# Mutations in a nanobody against an acylphosphatase and their predicted effects on binding

## Target and binding site

The target is an acylphosphatase from Rhodobacterales, a small enzyme of the family that hydrolyses acylphosphates; the chain shown may be one domain of it.

Target sequence: MDTVAINARITGRVQGVAFRVWTRSEAKRRGLCGWVRNEPDGAVQAYIIGPALRVDEMVRALKKGPLAARVTNVLWENTEVDPEITDFRITL

The binder is a nanobody, a single antibody domain that contacts its target mainly through three loops, CDR1 to CDR3. Residues are numbered sequentially along each chain.

Starting nanobody: QVQLQESGGGLVQAGGSLRLSCAASGSISSISVMGWYRQAPGKQRELVAHSFSSGNTFYADSVKGRFTISRDNAKNTVYLQMNSLKPEDTAVYYCNALIRTSSGKYYDYWGQGTQVTVSS

In silico complex, binder last:
Amino acid sequence: MDTVAINARITGRVQGVAFRVWTRSEAKRRGLCGWVRNEPDGAVQAYIIGPALRVDEMVRALKKGPLAARVTNVLWENTEVDPEITDFRITL
Amino acid sequence: QVQLQESGGGLVQAGGSLRLSCAASGSISSISVMGWYRQAPGKQRELVAHSFSSGNTFYADSVKGRFTISRDNAKNTVYLQMNSLKPEDTAVYYCNALIRTSSGKYYDYWGQGTQVTVSS
Repeated sequence: MDTVAINARITGRVQGVAFRVWTRSEAKRRGLCGWVRNEPDGAVQAYIIGPALRVDEMVRALKKGPLAARVTNVLWENTEVDPEITDFRITL
Repeated sequence: QVQLQESGGGLVQAGGSLRLSCAASGSISSISVMGWYRQAPGKQRELVAHSFSSGNTFYADSVKGRFTISRDNAKNTVYLQMNSLKPEDTAVYYCNALIRTSSGKYYDYWGQGTQVTVSS
């Protein structure tokens, strides 16, 4: 089964609501690698690598977010797998 | 070709212990995530544990404090030490790994599974 990578941009009330911590936990639960960060404009950006079916599950989870968040949109696109990223981290 | 081979399953009394091993072999450049899943009859396959190459781990709530995942990167092998086993732990246990081959790409691999049966 193929491994894929995506860039995802999550918009809404998504900062200051434990979104990045929640994202890291959900990614690790699914065995996914990558990173998540806050953007200056209020969005959350994520890079996610893993088996295609689990990445798809992760995108569906991002559309809901943690309880305190209000996600209005998740825009994502396929991108290249970075083979050096082998954990899931919160970055600055 | 890459293969994952599990070993260490069997029949054990409740409260007992087992240690599962999973060795990856073939054309392996690197291994990112290794882990264990399990499937009981009539249930969906569920996560047991993941081990990331960084040393980070993740455990399902149902096994925290009883199971320990570890890996030996030099041997391309992951282990699952299962202590304080309960009948609810009865399942086929599957090894899973995200493996970079000589092609330079990562692929998702599964073992054939090993039966763990915990009698009351």

No experiment informs this account: structures and binding effects alike are computed.

The modelled site has a basic patch on the target, with Arg24, Lys28, Arg29 and Arg30 in a helix and Gly31 just after it. Beside this lie Thr86 and Asp87 in a loop. Further along are Pro51, Arg54, Pro83 and the N-terminal residues Met1 to Thr3.

In the starting pose, CDR2 of the binder covers the basic patch and the Thr86–Asp87 loop. His50 bonds to the backbone of the target's Lys28, Phe52 and Phe58 pack nearby, and Ser53, Ser54 and Asn56 reach the loop. CDR3 covers the rest: Asn96 and Asp108 engage Arg54, while Tyr106 meets Thr3 and Pro83.

Each step below is compared with the running best, which at first is the starting nanobody.

## Step 1: Phe52Tyr and Phe58Trp

Binding of the target by this binder after Phe52Tyr and Phe58Trp is predicted to deteriorate greatly, so the start remains the running best. Both CDR2 phenylalanines lie over target residue Lys28; Phe52 also packs on Gly31, Cys33 and Asp87, and Phe58 on Arg29. The model finds no reliable pose for the double mutant, so its contacts cannot explain the loss, nor can either mutation be blamed alone.

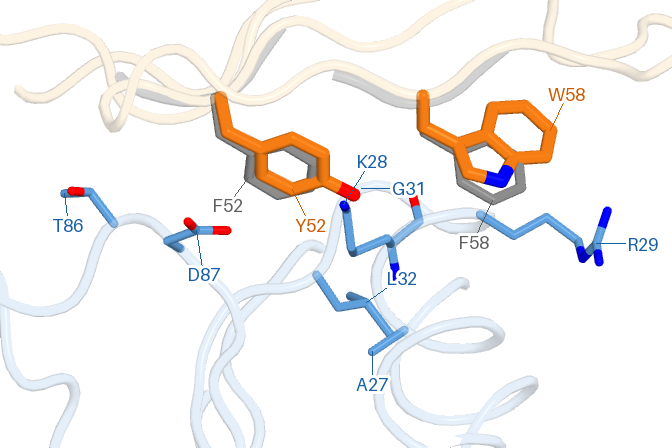
Phe52Tyr and Phe58Trp, laid onto the earlier pose, with the old side chains gray, the new ones orange and target residues such as Lys28, Arg29 and Asp87 blue. Here and below, any dashes link polar atoms that lie close in one sampled model; only those that persist from model to model count as bonds in the text.

## Step 2: Ser32Ala and Lys105Arg

Next to the running best, the Ser32Ala and Lys105Arg variant is predicted to bind the target better, and it becomes the running best. In CDR1, Ala32 keeps the packing of Ser32 on the target's Thr86. In CDR3, neither Lys105 nor Arg105 holds a steady contact. His50 gains a hydrogen bond to the backbone of target residue Arg29, but the contacts do not show which mutation matters.

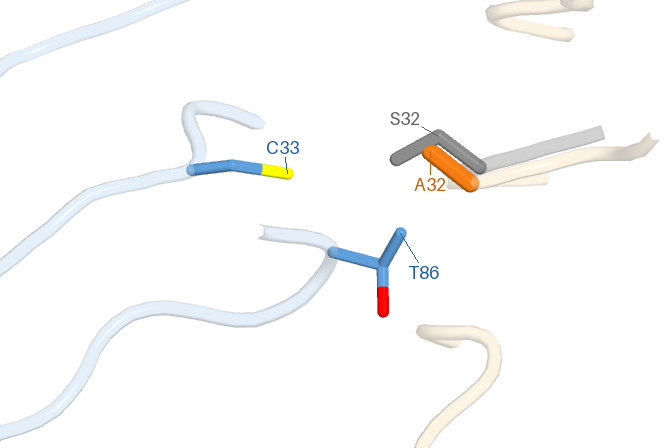
Ser32Ala, with target residues Cys33 and Thr86.

## Step 3: Phe58Thr and Asn96Tyr

If Phe58Thr and Asn96Tyr are introduced, the predicted verdict for binding is strong impairment; the running best stands. Phe58 packs on the target's Lys28 and Arg29, and Asn96 in CDR3 hydrogen-bonds to Arg54. Threonine is smaller and lacks the aromatic ring, which may cost packing at 58. The variant's pose is unreliable, however, and the two effects cannot be separated.

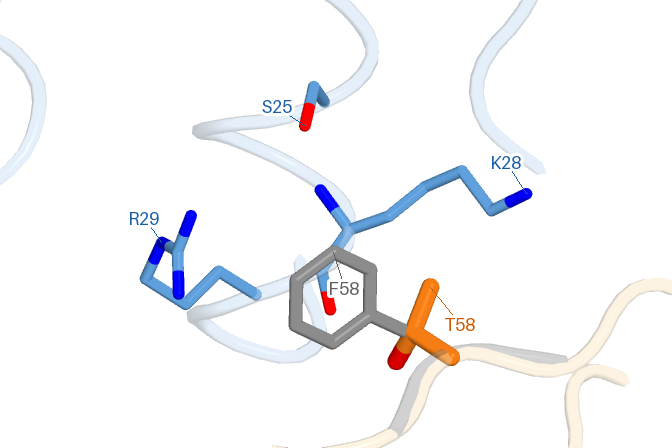
Phe58Thr, laid onto the earlier pose, with target residues Ser25, Lys28 and Arg29.

## Step 4: Ser53Gly and Tyr106Phe

The predictions make Ser53Gly with Tyr106Phe a winner for binding the target, and the pair is carried forward. In CDR2, the Ser53 hydrogen bond to target residue Thr86 gives way to a backbone-to-backbone one from Gly53. In CDR3, Phe106 keeps its backbone bond to Thr3 and its packing on Thr3 and Pro83. It adds packing on Val81 but loses the bond to Pro83's backbone.

Phe52 also gains packing on Thr86, while Arg100 loses a salt bridge with the target's Glu84. The gain belongs to the pair, as neither mutation is isolated here.

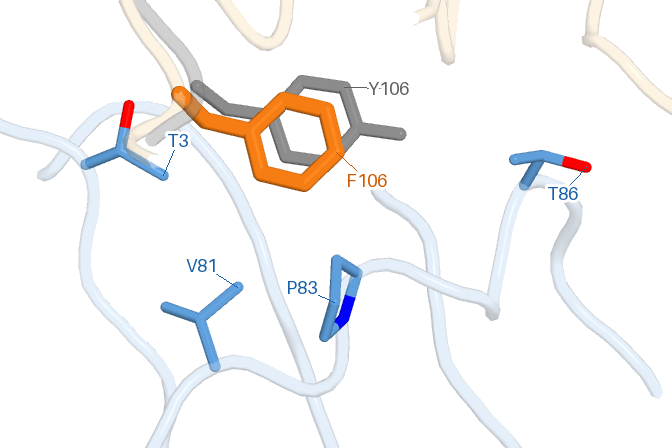
Tyr106Phe, with target residues Thr3, Val81, Pro83 and Thr86.

## Step 5: Ala32Asn and Arg100Lys

Should Ala32Asn and Arg100Lys be made, recognition of the target is expected to deteriorate sharply, so neither is kept. Asn32 gains a hydrogen bond to the backbone of target residue Ile85 and packs on Thr86. Lys100, by contrast, makes only slight contact with Pro83, where Arg100 packs.

Other contacts disappear: Phe52 with Thr86, Phe106 with Val81, and the backbone bond from Thr57 to Lys28. These losses may outweigh the new bond, though the pair leaves the cause unassigned.

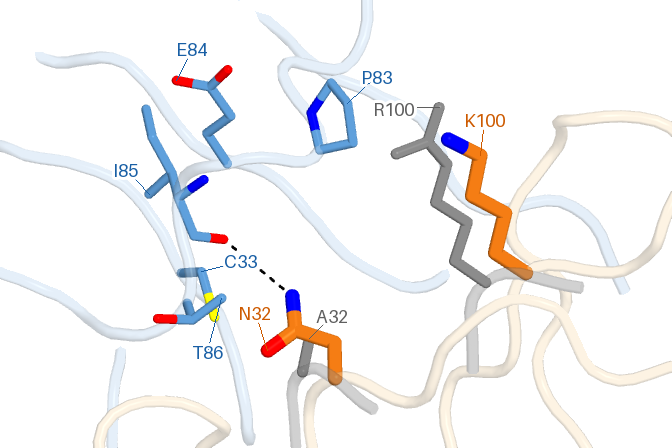
Ala32Asn and Arg100Lys, with target residues including Pro83, Ile85 and Thr86.

## Step 6: Asn56Lys

Binding of the binder after Asn56Lys is predicted to be far worse than that of the running best, which is unchanged. Asn56, in CDR2, hydrogen-bonds to the target's Asp87 and packs on it. Lys56 keeps the packing and forms a salt bridge with the same residue. Even so, Val33 loses its packing on Gly31, and Thr57 its backbone bond to Lys28. A likely reason is that the new positive charge sits poorly beside the target's basic patch.

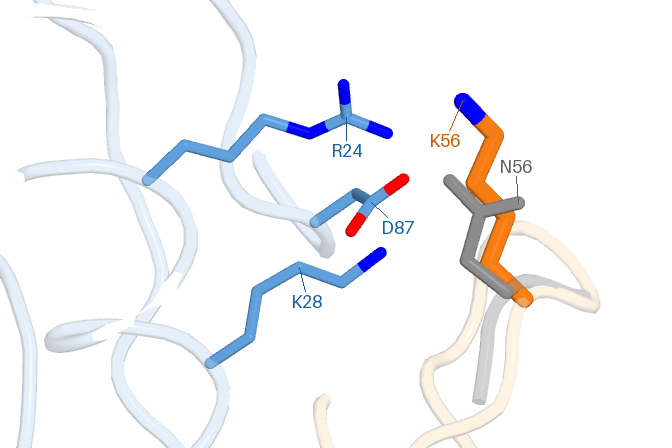
Asn56Lys, with target residues Arg24, Lys28 and Asp87.

## Step 7: Ser54Met and Phe58Thr

Binding of the target by this binder after Ser54Met and Phe58Thr is predicted to deteriorate greatly, and the running best stays. Ser54, in CDR2, hydrogen-bonds to the target's Asp87 and packs on it; Phe58 packs on Lys28 and Arg29. Methionine cannot replace the side-chain hydrogen bond, and threonine offers less surface. Either could contribute, but the pose is not dependable enough to tell.

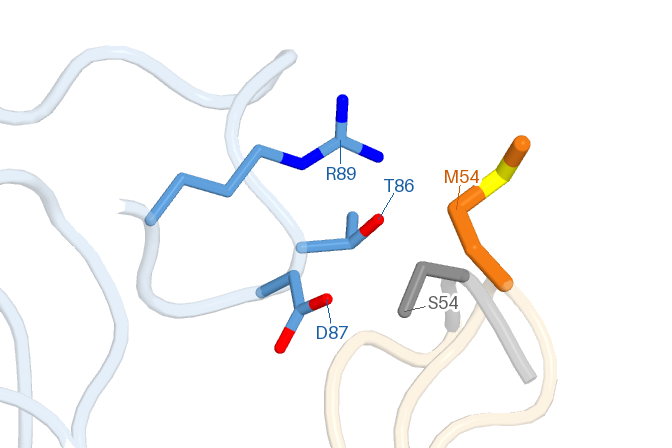
Ser54Met, laid onto the earlier pose, with target residues Thr86, Asp87 and Arg89.

## Step 8: Asn56Tyr and Phe106Leu

Next to the running best, the Asn56Tyr and Phe106Leu variant is predicted to bind the target much worse, and it is dropped. Tyr56 gives up both contacts with the target's Asp87 and packs on Lys28 instead. Leu106 keeps the backbone bond to Thr3 and the packing on Thr3 and Val81, but no longer packs on Pro83. Thr57 again loses its backbone bond to Lys28. Contacts weaken at both sites, so the blame stays shared.

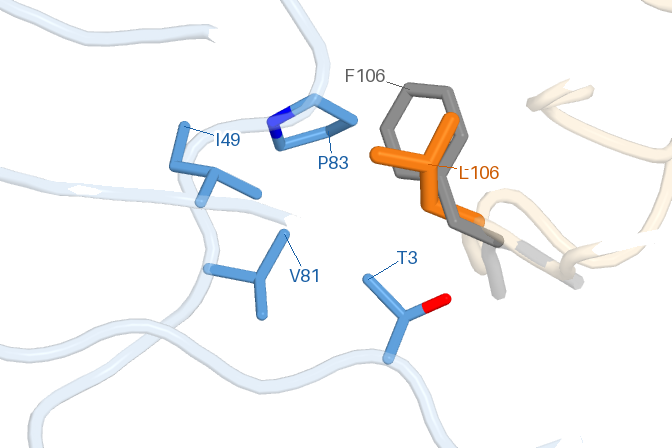
Phe106Leu, with target residues Thr3, Ile49, Val81 and Pro83.

## Step 9: Asn56Asp

If Asn56Asp is introduced, the predicted verdict for binding is improvement, and Asp56 joins the running best. The contacts with the target's Asp87 are exchanged for salt bridges with Arg24 and Lys28. The likely reason is charge: an acidic side chain suits this basic patch, whereas Lys56 adds a like charge and Tyr56 brings none.

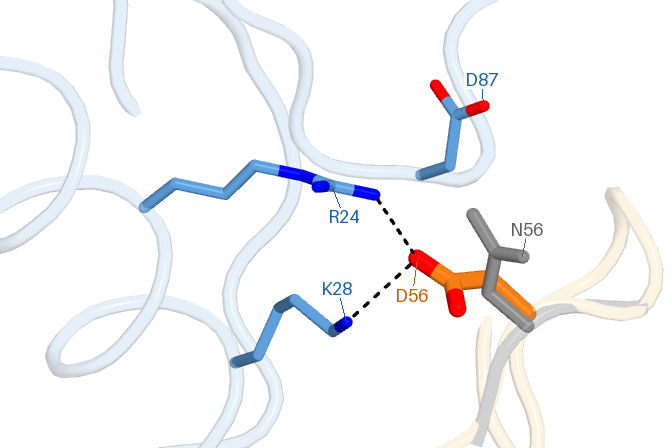
Asn56Asp, with target residues Arg24, Lys28 and Asp87.

## Step 10: Val33Thr

The predictions make Val33Thr a loser for binding the target, and Val33 is retained. This CDR1 residue packs on the target's Gly31; Thr33 only grazes Gly31 and Cys33. Phe52 also loses its packing on Cys33. Threonine is similar in size but more polar, which probably suits this packed spot less well.

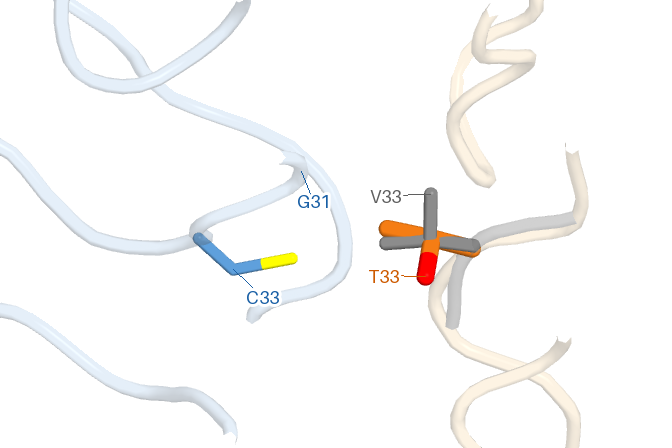
Val33Thr, with target residues Gly31 and Cys33.

## Step 11: Phe58Tyr

Should Phe58Tyr be made, recognition of the target is expected to continue essentially unaltered, and the running best keeps Phe58. Either residue packs on the target's Lys28 and Arg29. The shared aromatic ring probably matters more here than tyrosine's added hydroxyl.

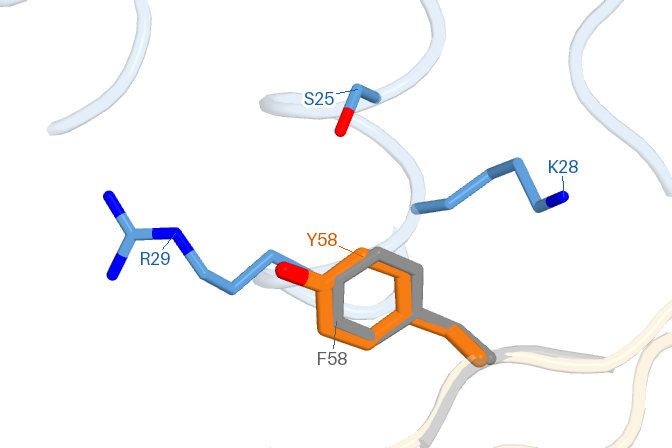
Phe58Tyr, with target residues Ser25, Lys28 and Arg29.

## Step 12: Asn96Trp

Binding of the binder after Asn96Trp is predicted to be better than that of the running best, and Trp96 is carried forward. Asn96 hydrogen-bonds to the target's Arg54; Trp96 gives up that bond and packs on Gly31 and Arg54. Nearby, Asp108 trades its salt bridge with Arg54 for a hydrogen bond to the backbone of Met1. The broad aromatic surface of tryptophan plausibly repays the lost polar contacts.

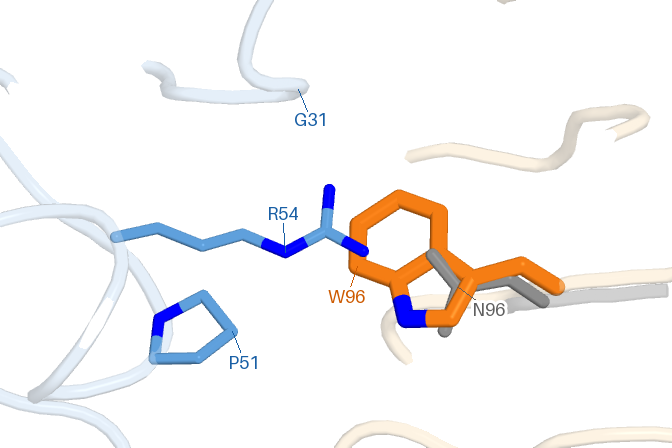
Asn96Trp, with target residues Gly31, Pro51 and Arg54.

## Step 13: Phe106Tyr

Binding of the target by this binder after Phe106Tyr is predicted to remain comparable, so Phe106 stays. Tyr106 loses the packing on the target's Val81 but regains a hydrogen bond to the backbone of Pro83. The bond to Thr3 comes from the binder's backbone and persists. One contact seems to offset the other.

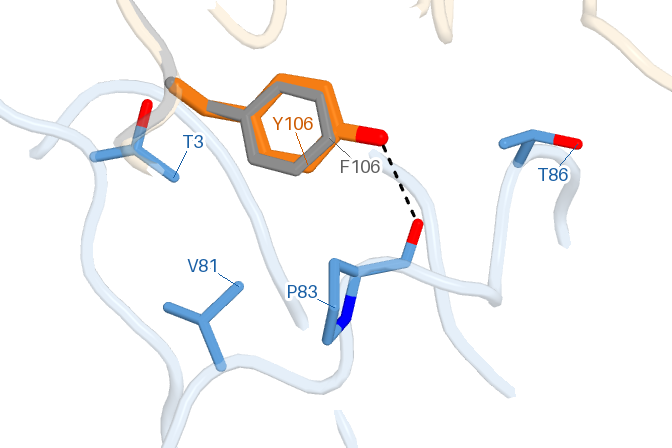
Phe106Tyr, with target residues Thr3, Val81, Pro83 and Thr86.

## Step 14: Arg105Leu

Next to the running best, the Arg105Leu variant is predicted to bind the target about equally well, and it is not adopted. Arg105 now forms a salt bridge with the target's Asp2, which leucine cannot make. Tyr107 gains packing on Met1, which may partly compensate. The salt bridge appears to add little.

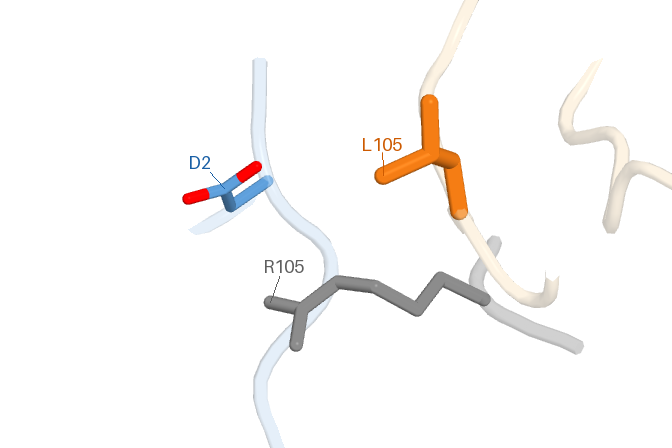
Arg105Leu, with target residue Asp2.

## Step 15: His50Gly

If His50Gly is introduced, the predicted verdict for binding is severe impairment, and His50 is kept. Its side chain hydrogen-bonds to the backbone of the target's Lys28, Arg29 and Gly31, and packs on Arg30 and Gly31. Glycine has no side chain to do either, which probably explains the loss, although the variant's own pose is uncertain.

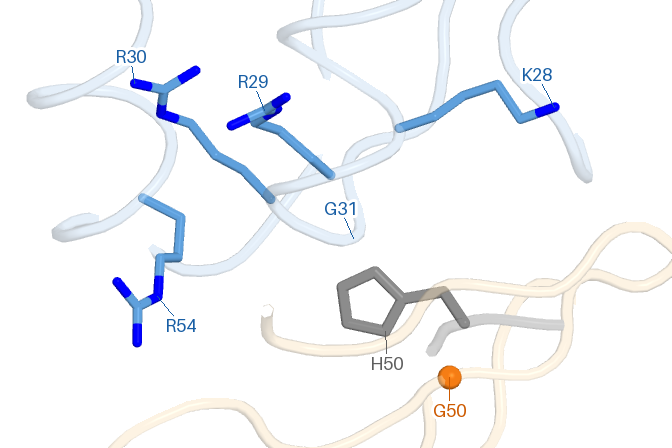
His50Gly, with target residues Lys28, Arg29, Arg30, Gly31 and Arg54.

## Step 16: Gly53Ile and Asp56Asn

The predictions make Gly53Ile with Asp56Asn a clear loser for binding the target, by a large margin, so the running best stands. Gly53 shares a backbone-to-backbone hydrogen bond with the target's Thr86, and Asp56 holds salt bridges with Arg24 and Lys28. Asparagine lacks the charge for those bridges, and isoleucine adds bulk at 53. With no trustworthy pose, their shares remain unknown.

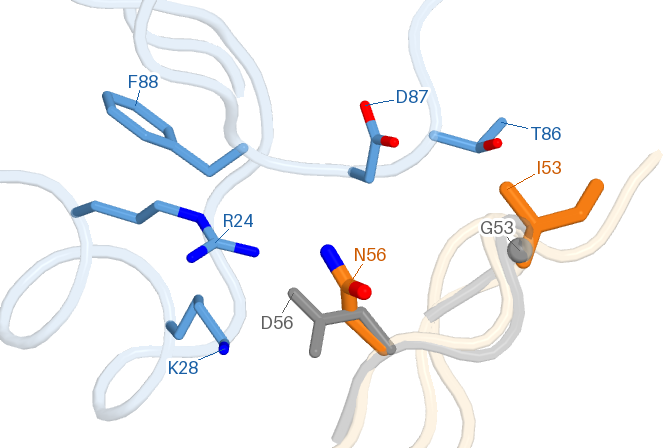
Gly53Ile and Asp56Asn, laid onto the earlier pose, with target residues including Arg24, Lys28 and Thr86.

## Step 17: Thr57Lys and Phe106Tyr

Should Thr57Lys and Phe106Tyr be made, recognition of the target is expected to continue much as before, and neither is adopted. Residue 57 bonds to the target's Lys28 through its own backbone, and that bond survives the change of side chain. Tyr106 again swaps packing on Val81 for a hydrogen bond to the backbone of Pro83.

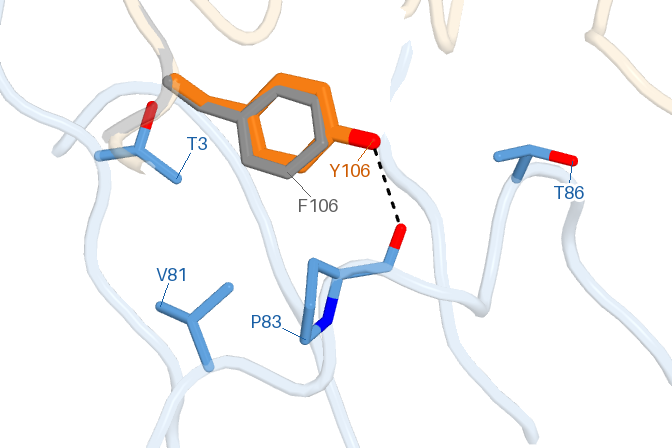
Phe106Tyr, with target residues Thr3, Val81, Pro83 and Thr86.

## Step 18: Ser54Glu and Arg105Asn

Binding of the binder after Ser54Glu and Arg105Asn is predicted to be on par with that of the running best, which is unchanged. Glu54 still packs on the target's Asp87 but hydrogen-bonds to Thr86 instead. Asn105 loses the salt bridge with Asp2, and Asp108 its bond to the backbone of Met1. The contacts do not explain why these losses cost so little.

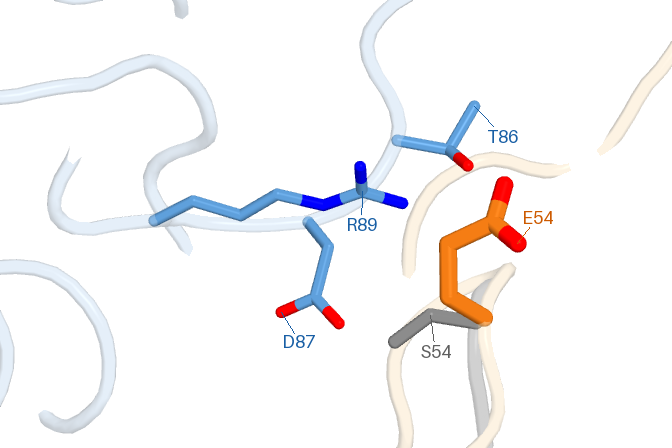
Ser54Glu, with target residues Thr86, Asp87 and Arg89.

## Final design

The overall best is the running best from step 12, carrying Ser32Ala, Ser53Gly, Asn56Asp, Asn96Trp, Lys105Arg and Tyr106Phe. It is predicted to bind far better than the starting nanobody, with a confidently modelled interface.

Final nanobody: QVQLQESGGGLVQAGGSLRLSCAASGSISSIAVMGWYRQAPGKQRELVAHSFGSGDTFYADSVKGRFTISRDNAKNTVYLQMNSLKPEDTAVYYCWALIRTSSGRFYDYWGQGTQVTVSS

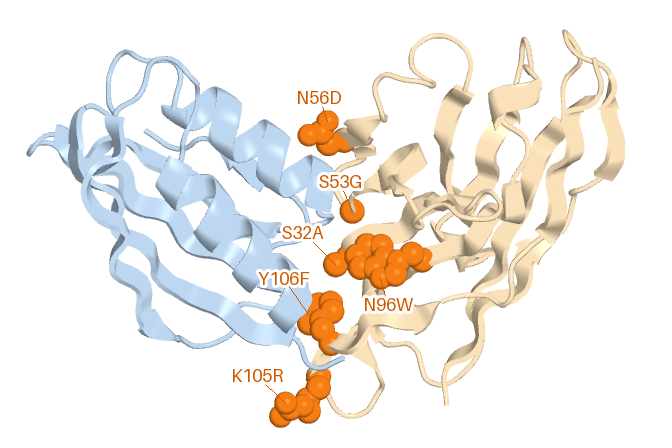
The whole final complex, with the target pale blue, the binder pale orange and the side chains that differ from the start as orange spheres.

## What this target wants from a binder

The predictions favor a CDR2 that matches the target's basic patch. Position 56 wants an acidic side chain facing Arg24 and Lys28; lysine there is strongly disfavored. His50 should stay, since glycine is predicted to be very costly. Position 58 accepts phenylalanine or tyrosine, while threonine and tryptophan appear only in failing pairs. Phe52 is best kept, though tyrosine there is untested alone.

Toward Thr86 and Asp87, glycine at 53 and serine at 54 serve well. Glutamate at 54 looks tolerable, but was tried only alongside Arg105Asn. Isoleucine at 53 and methionine at 54 are doubtful, each having failed with a partner. In CDR1, valine is favored over threonine at 33. Alanine at 32 belongs to an improving pair, and asparagine there to a failing one.

In CDR3, tryptophan at 96 is favored over asparagine for packing on Gly31 and Arg54. Position 106 takes phenylalanine or tyrosine near Thr3 and Pro83; leucine is suspect, but not proven at fault. Arg100 is worth keeping, with the same doubt about lysine. Positions 57 and 105 look permissive, making them reasonable places to vary the sequence for other reasons.